User: The target is a bacterial carrier domain-containing protein: MTEQEIFAVLRRHLLDVLPELDESRIQLDRSMKDLGANSIDRMDVVIGVQDELGVNVPTSAMKDVHDLRSLVVALQAHS

The starting antibody Fv, numbered sequentially along each chain, is: VH: QVQLQQSGPELEKPGASVKISCKASGYTSTDYDTNWVKQSHGKSLEWIGLIRAWKDIISYNQKFRGKATLTVDKSSSTAYMDLLSLTSEDSAVYFCARIRHGDVDGFYWGSGTPVTVSS VL: DIELTQSPAIMSASPGEKVTMTCSASSSVYFVHWYQQKSGTSPKRWIYDTSYLDSGVPGRFSGSGSGNSYSLTISSVEAEDDATYYCQQNVGGQGTFGSGTKVEIK

A model of the two together, with the target as the first chain:
């Protein structure tokens, strides 16, 4: 899948978990924390995106994730 | 300020069941995630599970599957935990802890519900 | 299944001392939360997402770490810091707690 396709999936999961989130704030240079996701919310998003894409990103690889761009890159690298 | 109120102490016999409640005043919605935690006397905290009522998602610690059942009455914003087939190993203080989804602040703990199972 | 092992299990300190406690994970985690529990009371979330102080937590507390190794530091302990401190992680939706570090202030 392309990064754009993965980002579309990620955006949908973010809106599902944070339904009051302003969609215009979902930009690649933002973190889920910047968007207001607490640790439970972030875990929910990550699990949901991985399940939909059929990917398993190792937890150790997630330490390099600091924004939505780096999350999309990590998801793509492990697809 | 949110204060989580838990149901009072329980004294039960082996084989019985108990239902523990956890209610937050001032909330009327399904916006909360509720954790349940066990603490046996003088011991560490054990995570039992999490209920995300607004998504109908329940996650259990595998150790507590078949022992604990988590539910929510959304109309009263009351979370429940049922403990089944009690043994003396279930004697502990049980805590609920809540946070609204989308919040980083406002992580609140209940006062705890002691459960004593007679030997 | 991830185990969180805290060290030391018990420590003593005098007012004004710097103390550091650790939380070691059996495999990599994203972060830890820290909780303070005073005897006979409910826990309180103290530090979240490894390093962020919860509301009302004194500035003498700090948290750090990544991967498998995390720490909580009190730069200059005070009598009110007498408590047990627990770490917690949530990989895979499993909110595992650590074994705890009891801090006793003389």
């Amino acid at each position: 899948m392309t990064e754009q396709e993965i980002f579309a999936v990620l955006r949908r999961h973010l809106l599902d978990v944070l339904p009051e989130l302003d969609e215009s704030r979902i930009q690649l240079d933002r973190s889920m924390k910047d968007l207001g996701a607490n640790s439970i919310d972030r875990m929910d998003v990550v699990i949901g995106v991985q399940d939909e894409l059929g990917v398993n990103v190792p937890t150790s690889a997630m330490k390099d994730v600091h924004d939505l761009r780096s999350l999309v890159v990590a998801l793509q690298a492990h697809s | 300020q949110v204060q989580l109120q838990q149901s009072g102490p329980e004294l039960e016999k082996p084989g019985a069941s108990v239902k523990i409640s956890c209610k937050a005043s001032g909330y009327t919605s399904t916006d909360y995630d509720t954790n349940w935690v066990k603490q046996s006397h003088g011991k560490s905290l054990e995570w039992i599970g999490l209920i995300r009522a607004w998504k109908d998602i329940i996650s259990y610690n595998q150790k507590f599957r078949g022992k604990a059942t988590l539910t929510v009455d959304k109309s009263s914003s009351t979370a429940y935990m049922d403990l089944l087939s009690l043994t003396s190993e279930d004697s502990a203080v049980y805590f609920c802890a809540r946070i609204r989804h989308g919040d980083v602040d406002g992580f609140y703990w209940g006062s705890g519900t002691p459960v004593t199972v007679s030997s | 299944d991830i185990e969180l092992t805290q060290s030391p299990a018990i420590m003593s300190a005098s007012p004004g001392e710097k103390v550091t406690m650790t939380c070691s994970a059996s495999s990599s985690v994203y972060f830890v939360h820290w909780y303070q529990q005073k005897s006979g009371t409910s826990p309180k979330r103290w530090i979240y997402d490894t390093s962020y102080l919860d509301s009302g937590v004194p500035g003498r507390f700090s948290g750090s770490g990544s991967g498998n190794s995390y720490s909580l530091t009190i730069s200059s302990v005070e009598a009110e810091d007498d408590a047990t401190y627990y770490c917690q992680q949530n990989v895979g939706g499993q909110g595992t707690f650590g074994s705890g570090t009891k801090v006793e202030i003389k």

Model: Every structure and outcome here is a computed prediction, and none has been confirmed by experiment.

User: What does the first step, VH D31->R, do?

Model: It is expected to hurt. In CDR-H1, D31 has no steady contact, while arginine forms a salt bridge with target E20. VH I99 and H101 also gain contacts, but hydrogen bonds from VH D103 to target N38 and from VL N90 to target S39 disappear, which may outweigh the gains. The starting design remains the parent sequence, the one on which edits are made.

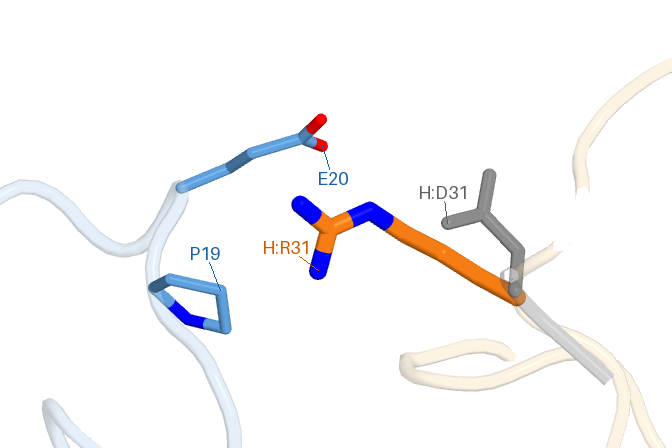
VH D31->R beside target P19 and E20, with the old side chain gray, the new one orange and target residues blue. In every panel, a dashed line is a polar contact in that particular model; only those that persist from model to model count as bonds in the text.

User: What about VH W54->H with VH H101->S?

Model: This variant is much less likely to bind, by the model. W54 in CDR-H2 rests against target V17, and H101 in CDR-H3 grazes target V17, P19, N38 and D41. The variant cannot be placed reliably, so its contacts are unknown and neither edit can be singled out. Both are dropped.

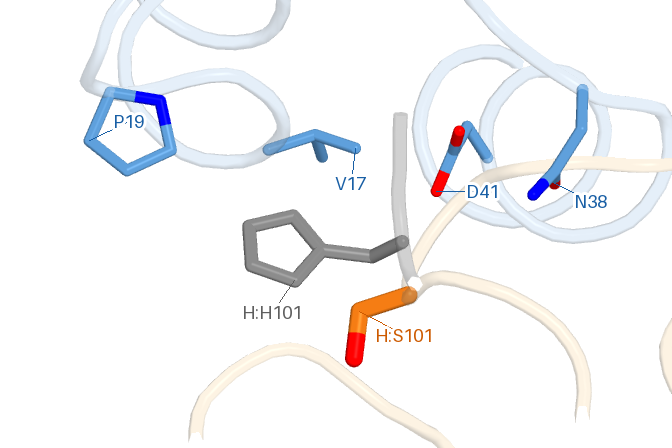
VH H101->S, overlaid on the parent pose, near target V17, P19, N38 and D41.

User: And VL Y30->W with VL N90->S?

Model: A much weaker binder is expected. Y30 in CDR-L1 lies against target T59 and M62, while N90 in CDR-L3 hydrogen-bonds to the backbone of target S39. The shorter serine might miss that bond, but no dependable complex emerges to show it. The parent sequence stays.

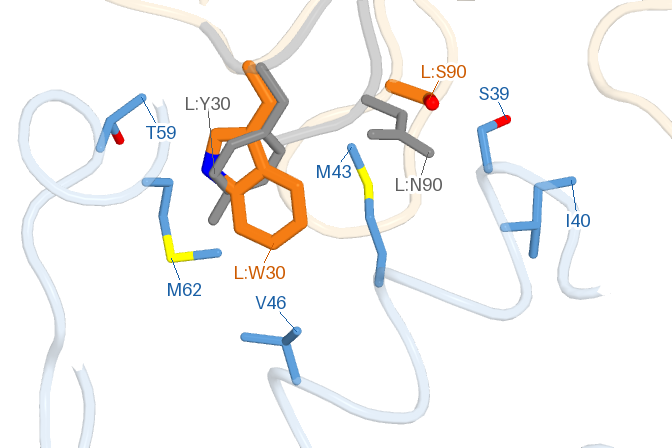
VL Y30->W and N90->S with target S39, I40, M43, V46, T59 and M62.

User: How do VH D103->E and VL F31->N fare together?

Model: They are expected to hurt badly and are discarded. D103 in CDR-H3 makes a backbone hydrogen bond to target N38, and F31 in CDR-L1 covers target S39. Losing the ring could loosen that packing, though the variant's placement is too uncertain to tell.

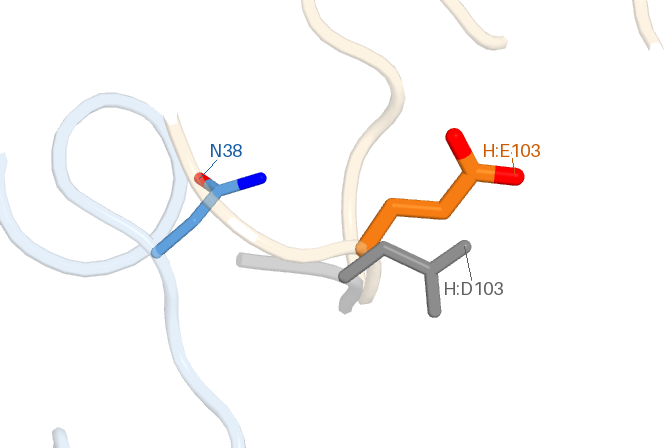
VH D103->E next to target N38.

User: What happens with VH D33->M alone?

Model: Binding becomes far less likely, by the model. D33 in CDR-H1 touches target I40 and sits close to the like charge of target D41. Removing that repulsion looks attractive, yet methionine yields no trustworthy pose. The contacts do not explain this, and D33 stays.

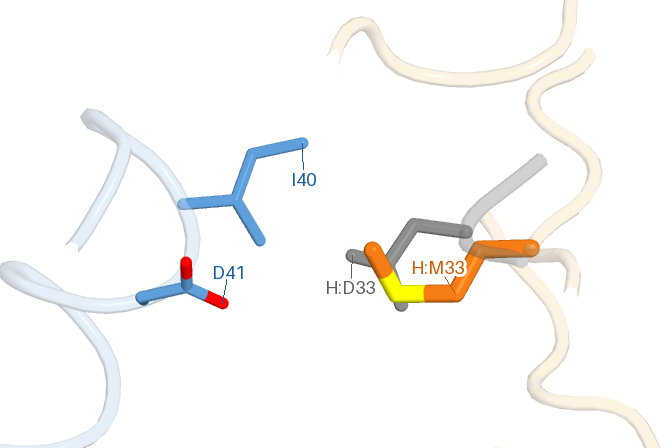
VH D33->M, overlaid on the parent pose, beside target I40 and D41.

User: And VL D49->Y?

Model: The result is expected to be a much weaker binder. D49 in CDR-L2 forms salt bridges with target K33 and R42. Tyrosine is bulky and neutral, so the loss of charge pairing is a plausible cause, although its own contacts cannot be established. The aspartate is retained.

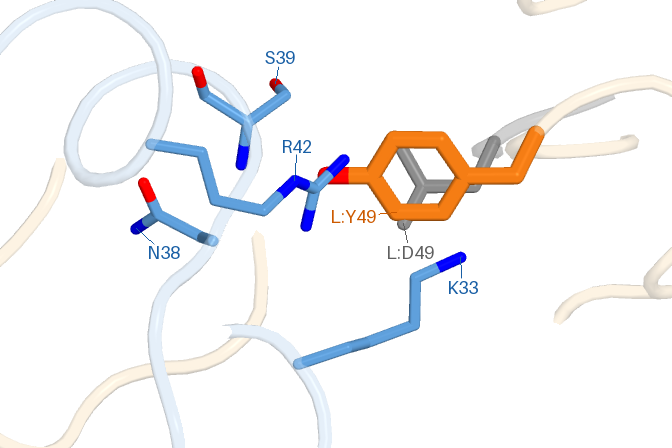
VL D49->Y, overlaid on the parent pose, near target K33, N38, S39 and R42.

User: What comes of combining VH D31->R, VL Y30->W and VL G93->F?

Model: This combination is more likely to bind, by the model. R31 now leans on target P19. W30 keeps the tyrosine's contacts with target T59 and M62 and adds M43 and V46. In CDR-L3, where G93 only skims the surface, F93 lies against target I40, M43, D44 and I47.

Elsewhere, VH I99 and H101 gain packing, while VH D103 and VL N90 lose their backbone-mediated hydrogen bonds. Covering a hydrophobic patch with larger rings probably drives the gain, since VH D31->R alone is expected to hurt, but neither ring is tested separately. All three edits enter the parent sequence.

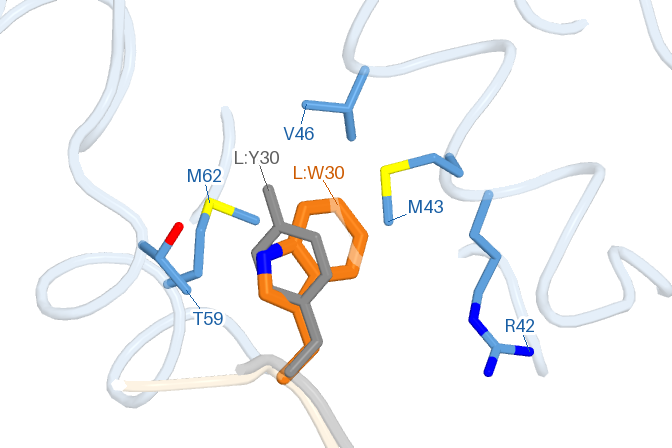
VL Y30->W among target R42, M43, V46, T59 and M62.

User: From there, what do VH R52->F, VH I99->V and VL F93->Q do?

Model: They are expected to hurt severely. R52 in CDR-H2 forms salt bridges with target D41 and D44, whereas phenylalanine only packs against target I40, M43 and D44. V99 in CDR-H3 keeps target N38 and adds I40, but Q93 retains only target M43 from the ring's patch. The pose shifts, and VH R31 pairs with target D44. Lost charge pairing and hydrophobic cover may both matter. None of the edits is kept.

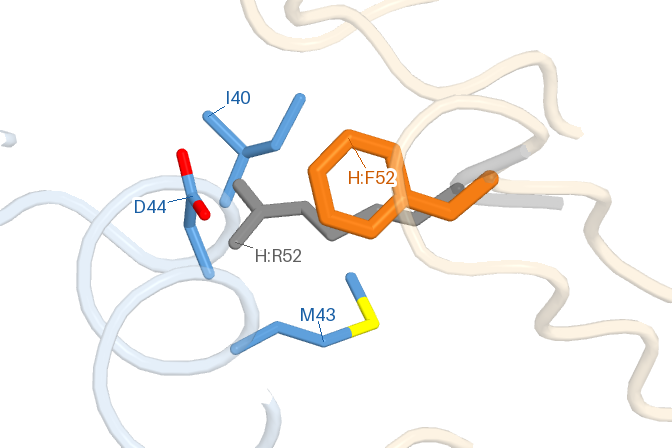
VH R52->F near target I40, M43 and D44, with the parent binder overlaid on the new pose.

User: How about VH I99->T, VH V104->T and VL V29->Y?

Model: By the model, that variant is far less likely to bind. T99 gives up the packing against target N38 and only brushes I40, while T104 loses the valine's faint contacts around target G36. Y29 in CDR-L1 presses more closely on target T59, but neighboring VL W30 loses target V46. A looser CDR-H3 or a disturbed tryptophan could be responsible. The parent sequence stands.

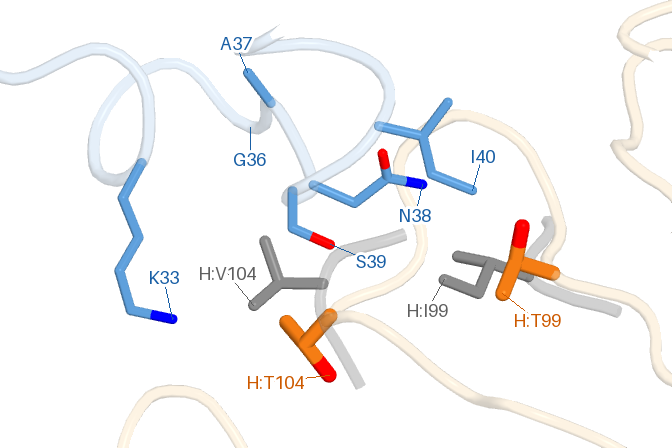
VH I99->T and V104->T with target K33 and the stretch from G36 to I40.

User: What about VH L50->F, VH I99->G and VL D49->Y?

Model: A far weaker binder is expected, so these are set aside. In the parent sequence, L50 in CDR-H2 meets target I40, I99 meets target N38, and D49 pairs with target K33 and R42. The variant has no credible placement. VL D49->Y is expected to hurt badly on its own in the starting design and may be enough here too.

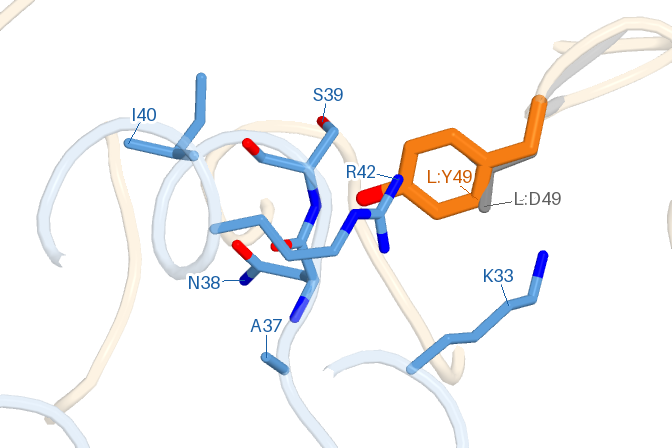
VL D49->Y, overlaid on the parent pose, with target residues including K33, N38 and R42.

User: And VH K55->N with VL N90->Y?

Model: The pair is expected to hurt greatly. K55 in CDR-H2 forms salt bridges with target D16 and D44, while asparagine holds no steady contact. Y90 trades a hydrogen bond to target S39 for packing against target I40 and M43. CDR-H3 gains contacts, but VH L50 loses target I40. The added packing apparently cannot replace what is lost, and neither edit carries forward.

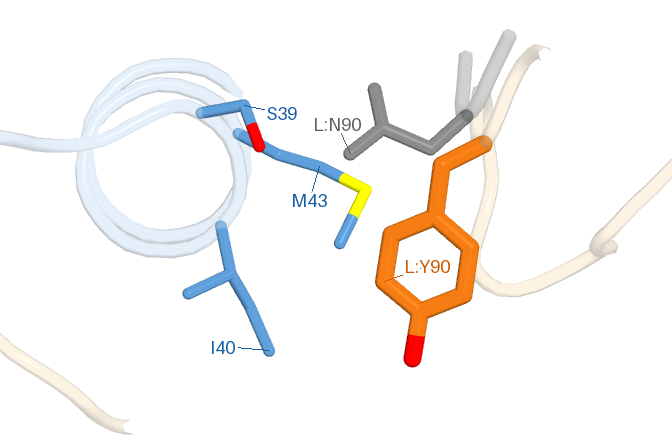
VL N90->Y beside target S39, I40 and M43.

User: What does VL V91->L change?

Model: It is about as likely to bind as the parent sequence, by the model. The longer CDR-L3 side chain turns a glancing contact with target M43 into real packing, and VH D103 gains a backbone hydrogen bond to target G36. However, VL S28 leaves target S60, so the changes may cancel. V91 stays.

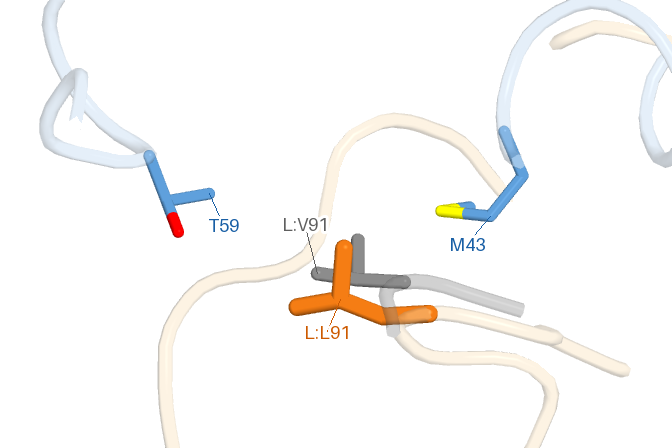
VL V91->L near target M43 and T59.

User: What about VH D103->V with VL G92->M?

Model: This is expected to be a weaker binder. Valine, like the aspartate, only grazes target G36 and N38, while M92 in CDR-L3 settles against target I47, which glycine hardly reaches. These contacts do not account for the decline. The parent sequence is unchanged.

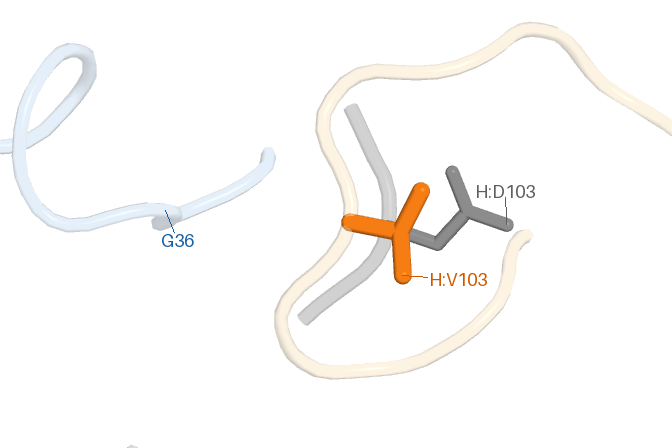
VH D103->V next to target G36.

User: And VL Y52->W?

Model: It is expected neither to help nor to hurt. Either ring at this CDR-L2 position lies against target K33, so the extra size seems to offer little, even with VL N90 now touching target I40. The edit is not adopted.

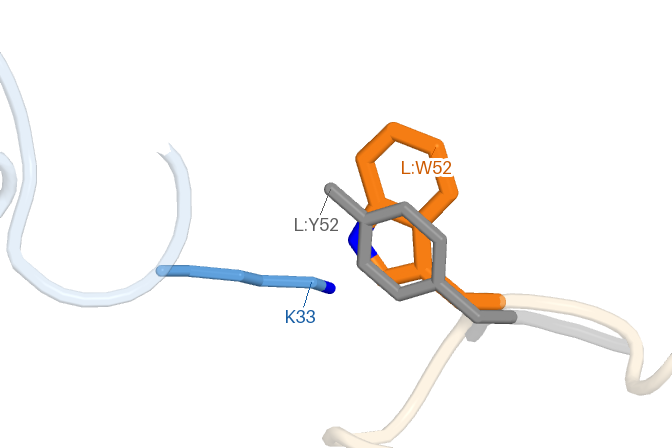
VL Y52->W beside target K33.

User: How does a step with VH D33->G and VH D103->P go?

Model: Binding is much less likely, by the model. D33 touches target I40 and D103 skims target G36 and N38, but their replacements cannot be located with confidence. Glycine loosens a backbone and proline restricts it, so either might reshape its loop. Both edits are dropped.

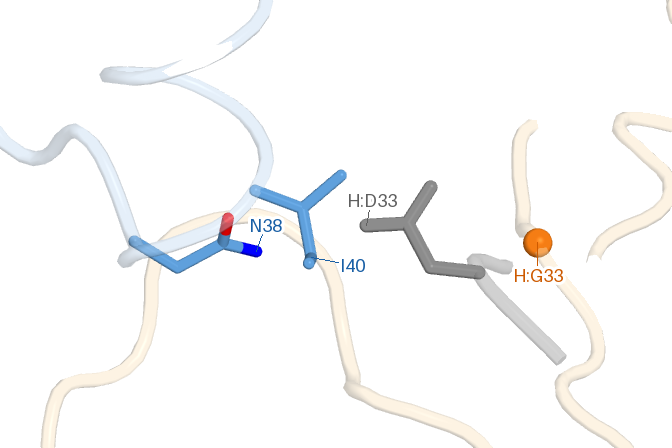
VH D33->G, overlaid on the parent pose, near target N38 and I40.

User: What does VH H101->S do by itself?

Model: It is expected to help. Serine keeps the histidine's hydrogen bonds to target D41 and the backbone of target V17, while giving up packing against V17 and L18. VH D103 regains its backbone bond to target N38, although VH I99, VL N90 and VL F93 each lose a contact. A small polar residue may make the same bonds with less crowding.

S101 joins the parent sequence. Its earlier pairing may have suffered from VH W54->H, though the background there also differs.

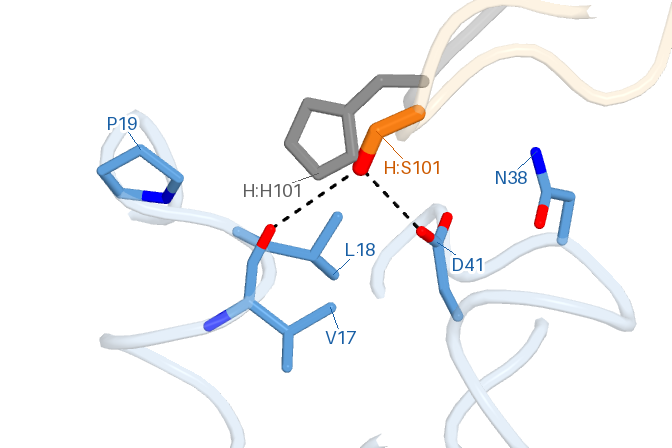
VH H101->S among target V17, L18, P19, N38 and D41.

User: And VL Y52->F?

Model: An equally strong binder is expected, more or less. Phenylalanine rests on target K33 as tyrosine does, suggesting that the hydroxyl contributes little. The parent sequence keeps Y52.

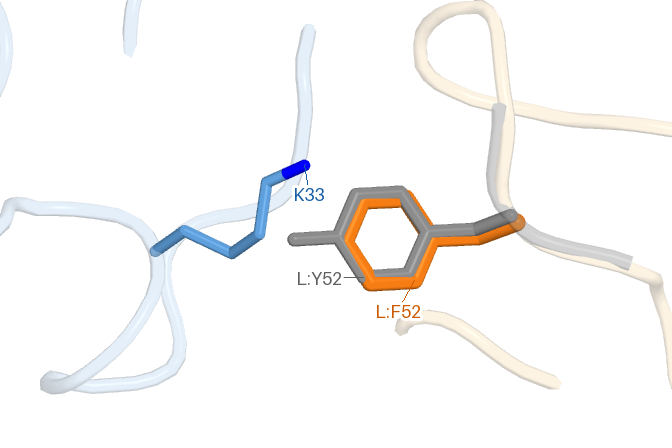
VL Y52->F beside target K33.

User: What about VH I99->Q with VL Y52->D?

Model: Together they are expected to give a stronger binder. I99 now only brushes target N38 and I40, whereas glutamine sits against N38. D52 replaces ring packing with a salt bridge to target K33. VL N90 recovers its hydrogen bond to target S39, and both it and VL F93 contact target I40, which VH D33 releases. A polar partner for asparagine and an acid beside lysine both make chemical sense, but their effects cannot be separated. Both enter the parent sequence.

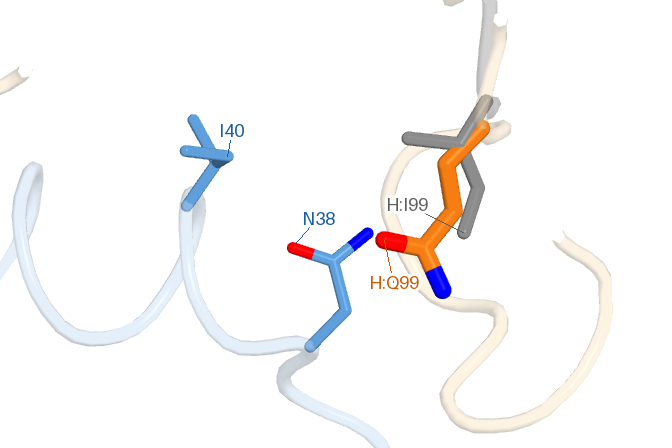
VH I99->Q near target N38 and I40.

User: Which design is best overall, and what does this target want from a binder?

Model: The best carries VH D31->R, I99->Q and H101->S with VL Y30->W, Y52->D and G93->F, and is expected to be a much stronger binder than the start.

Its sequence is: VH: QVQLQQSGPELEKPGASVKISCKASGYTSTRYDTNWVKQSHGKSLEWIGLIRAWKDIISYNQKFRGKATLTVDKSSSTAYMDLLSLTSEDSAVYFCARQRSGDVDGFYWGSGTPVTVSS VL: DIELTQSPAIMSASPGEKVTMTCSASSSVWFVHWYQQKSGTSPKRWIYDTSDLDSGVPGRFSGSGSGNSYSLTISSVEAEDDATYYCQQNVGFQGTFGSGTKVEIK

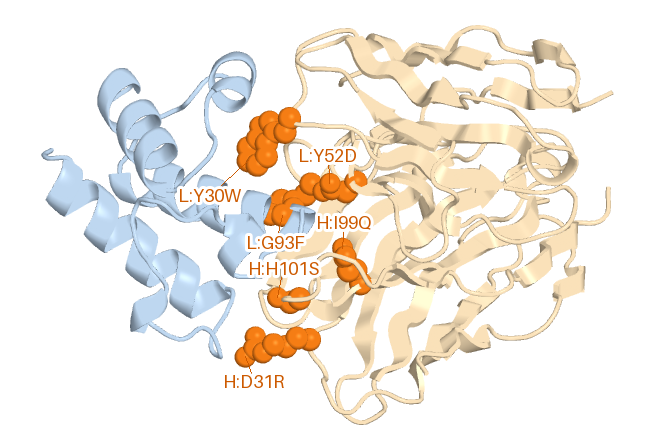
The whole final complex, with the target pale blue, the binder pale orange and side chains that differ from the start as orange spheres.

The predictions favor matching charges on both chains. Basic VH R52 and K55 meet the acidic group of target D16, D41 and D44, while acidic VL D49 and D52 face target K33, with D49 also reaching target R42.

They also favor large aromatics at VL 30 and 93 over target I40, M43, V46, I47 and M62, supported by VH L50 on target I40 and VH W54 on target V17. Around target N38, S39 and D41, the preferred contacts are largely polar: a small hydrogen-bonding residue at VH 101, glutamine at VH 99, the CDR-H3 backbone, and VL H33 and N90, with VL F31 packed alongside.

The predictions argue against trading salt-bridging residues for neutral ones, and against replacing VH D33 merely because it sits near another acid. Variants that replace VH D103 or VL N90 also fare poorly, though always alongside other edits. Extra bulk at VL 52 or 91 brings no predicted gain in binding.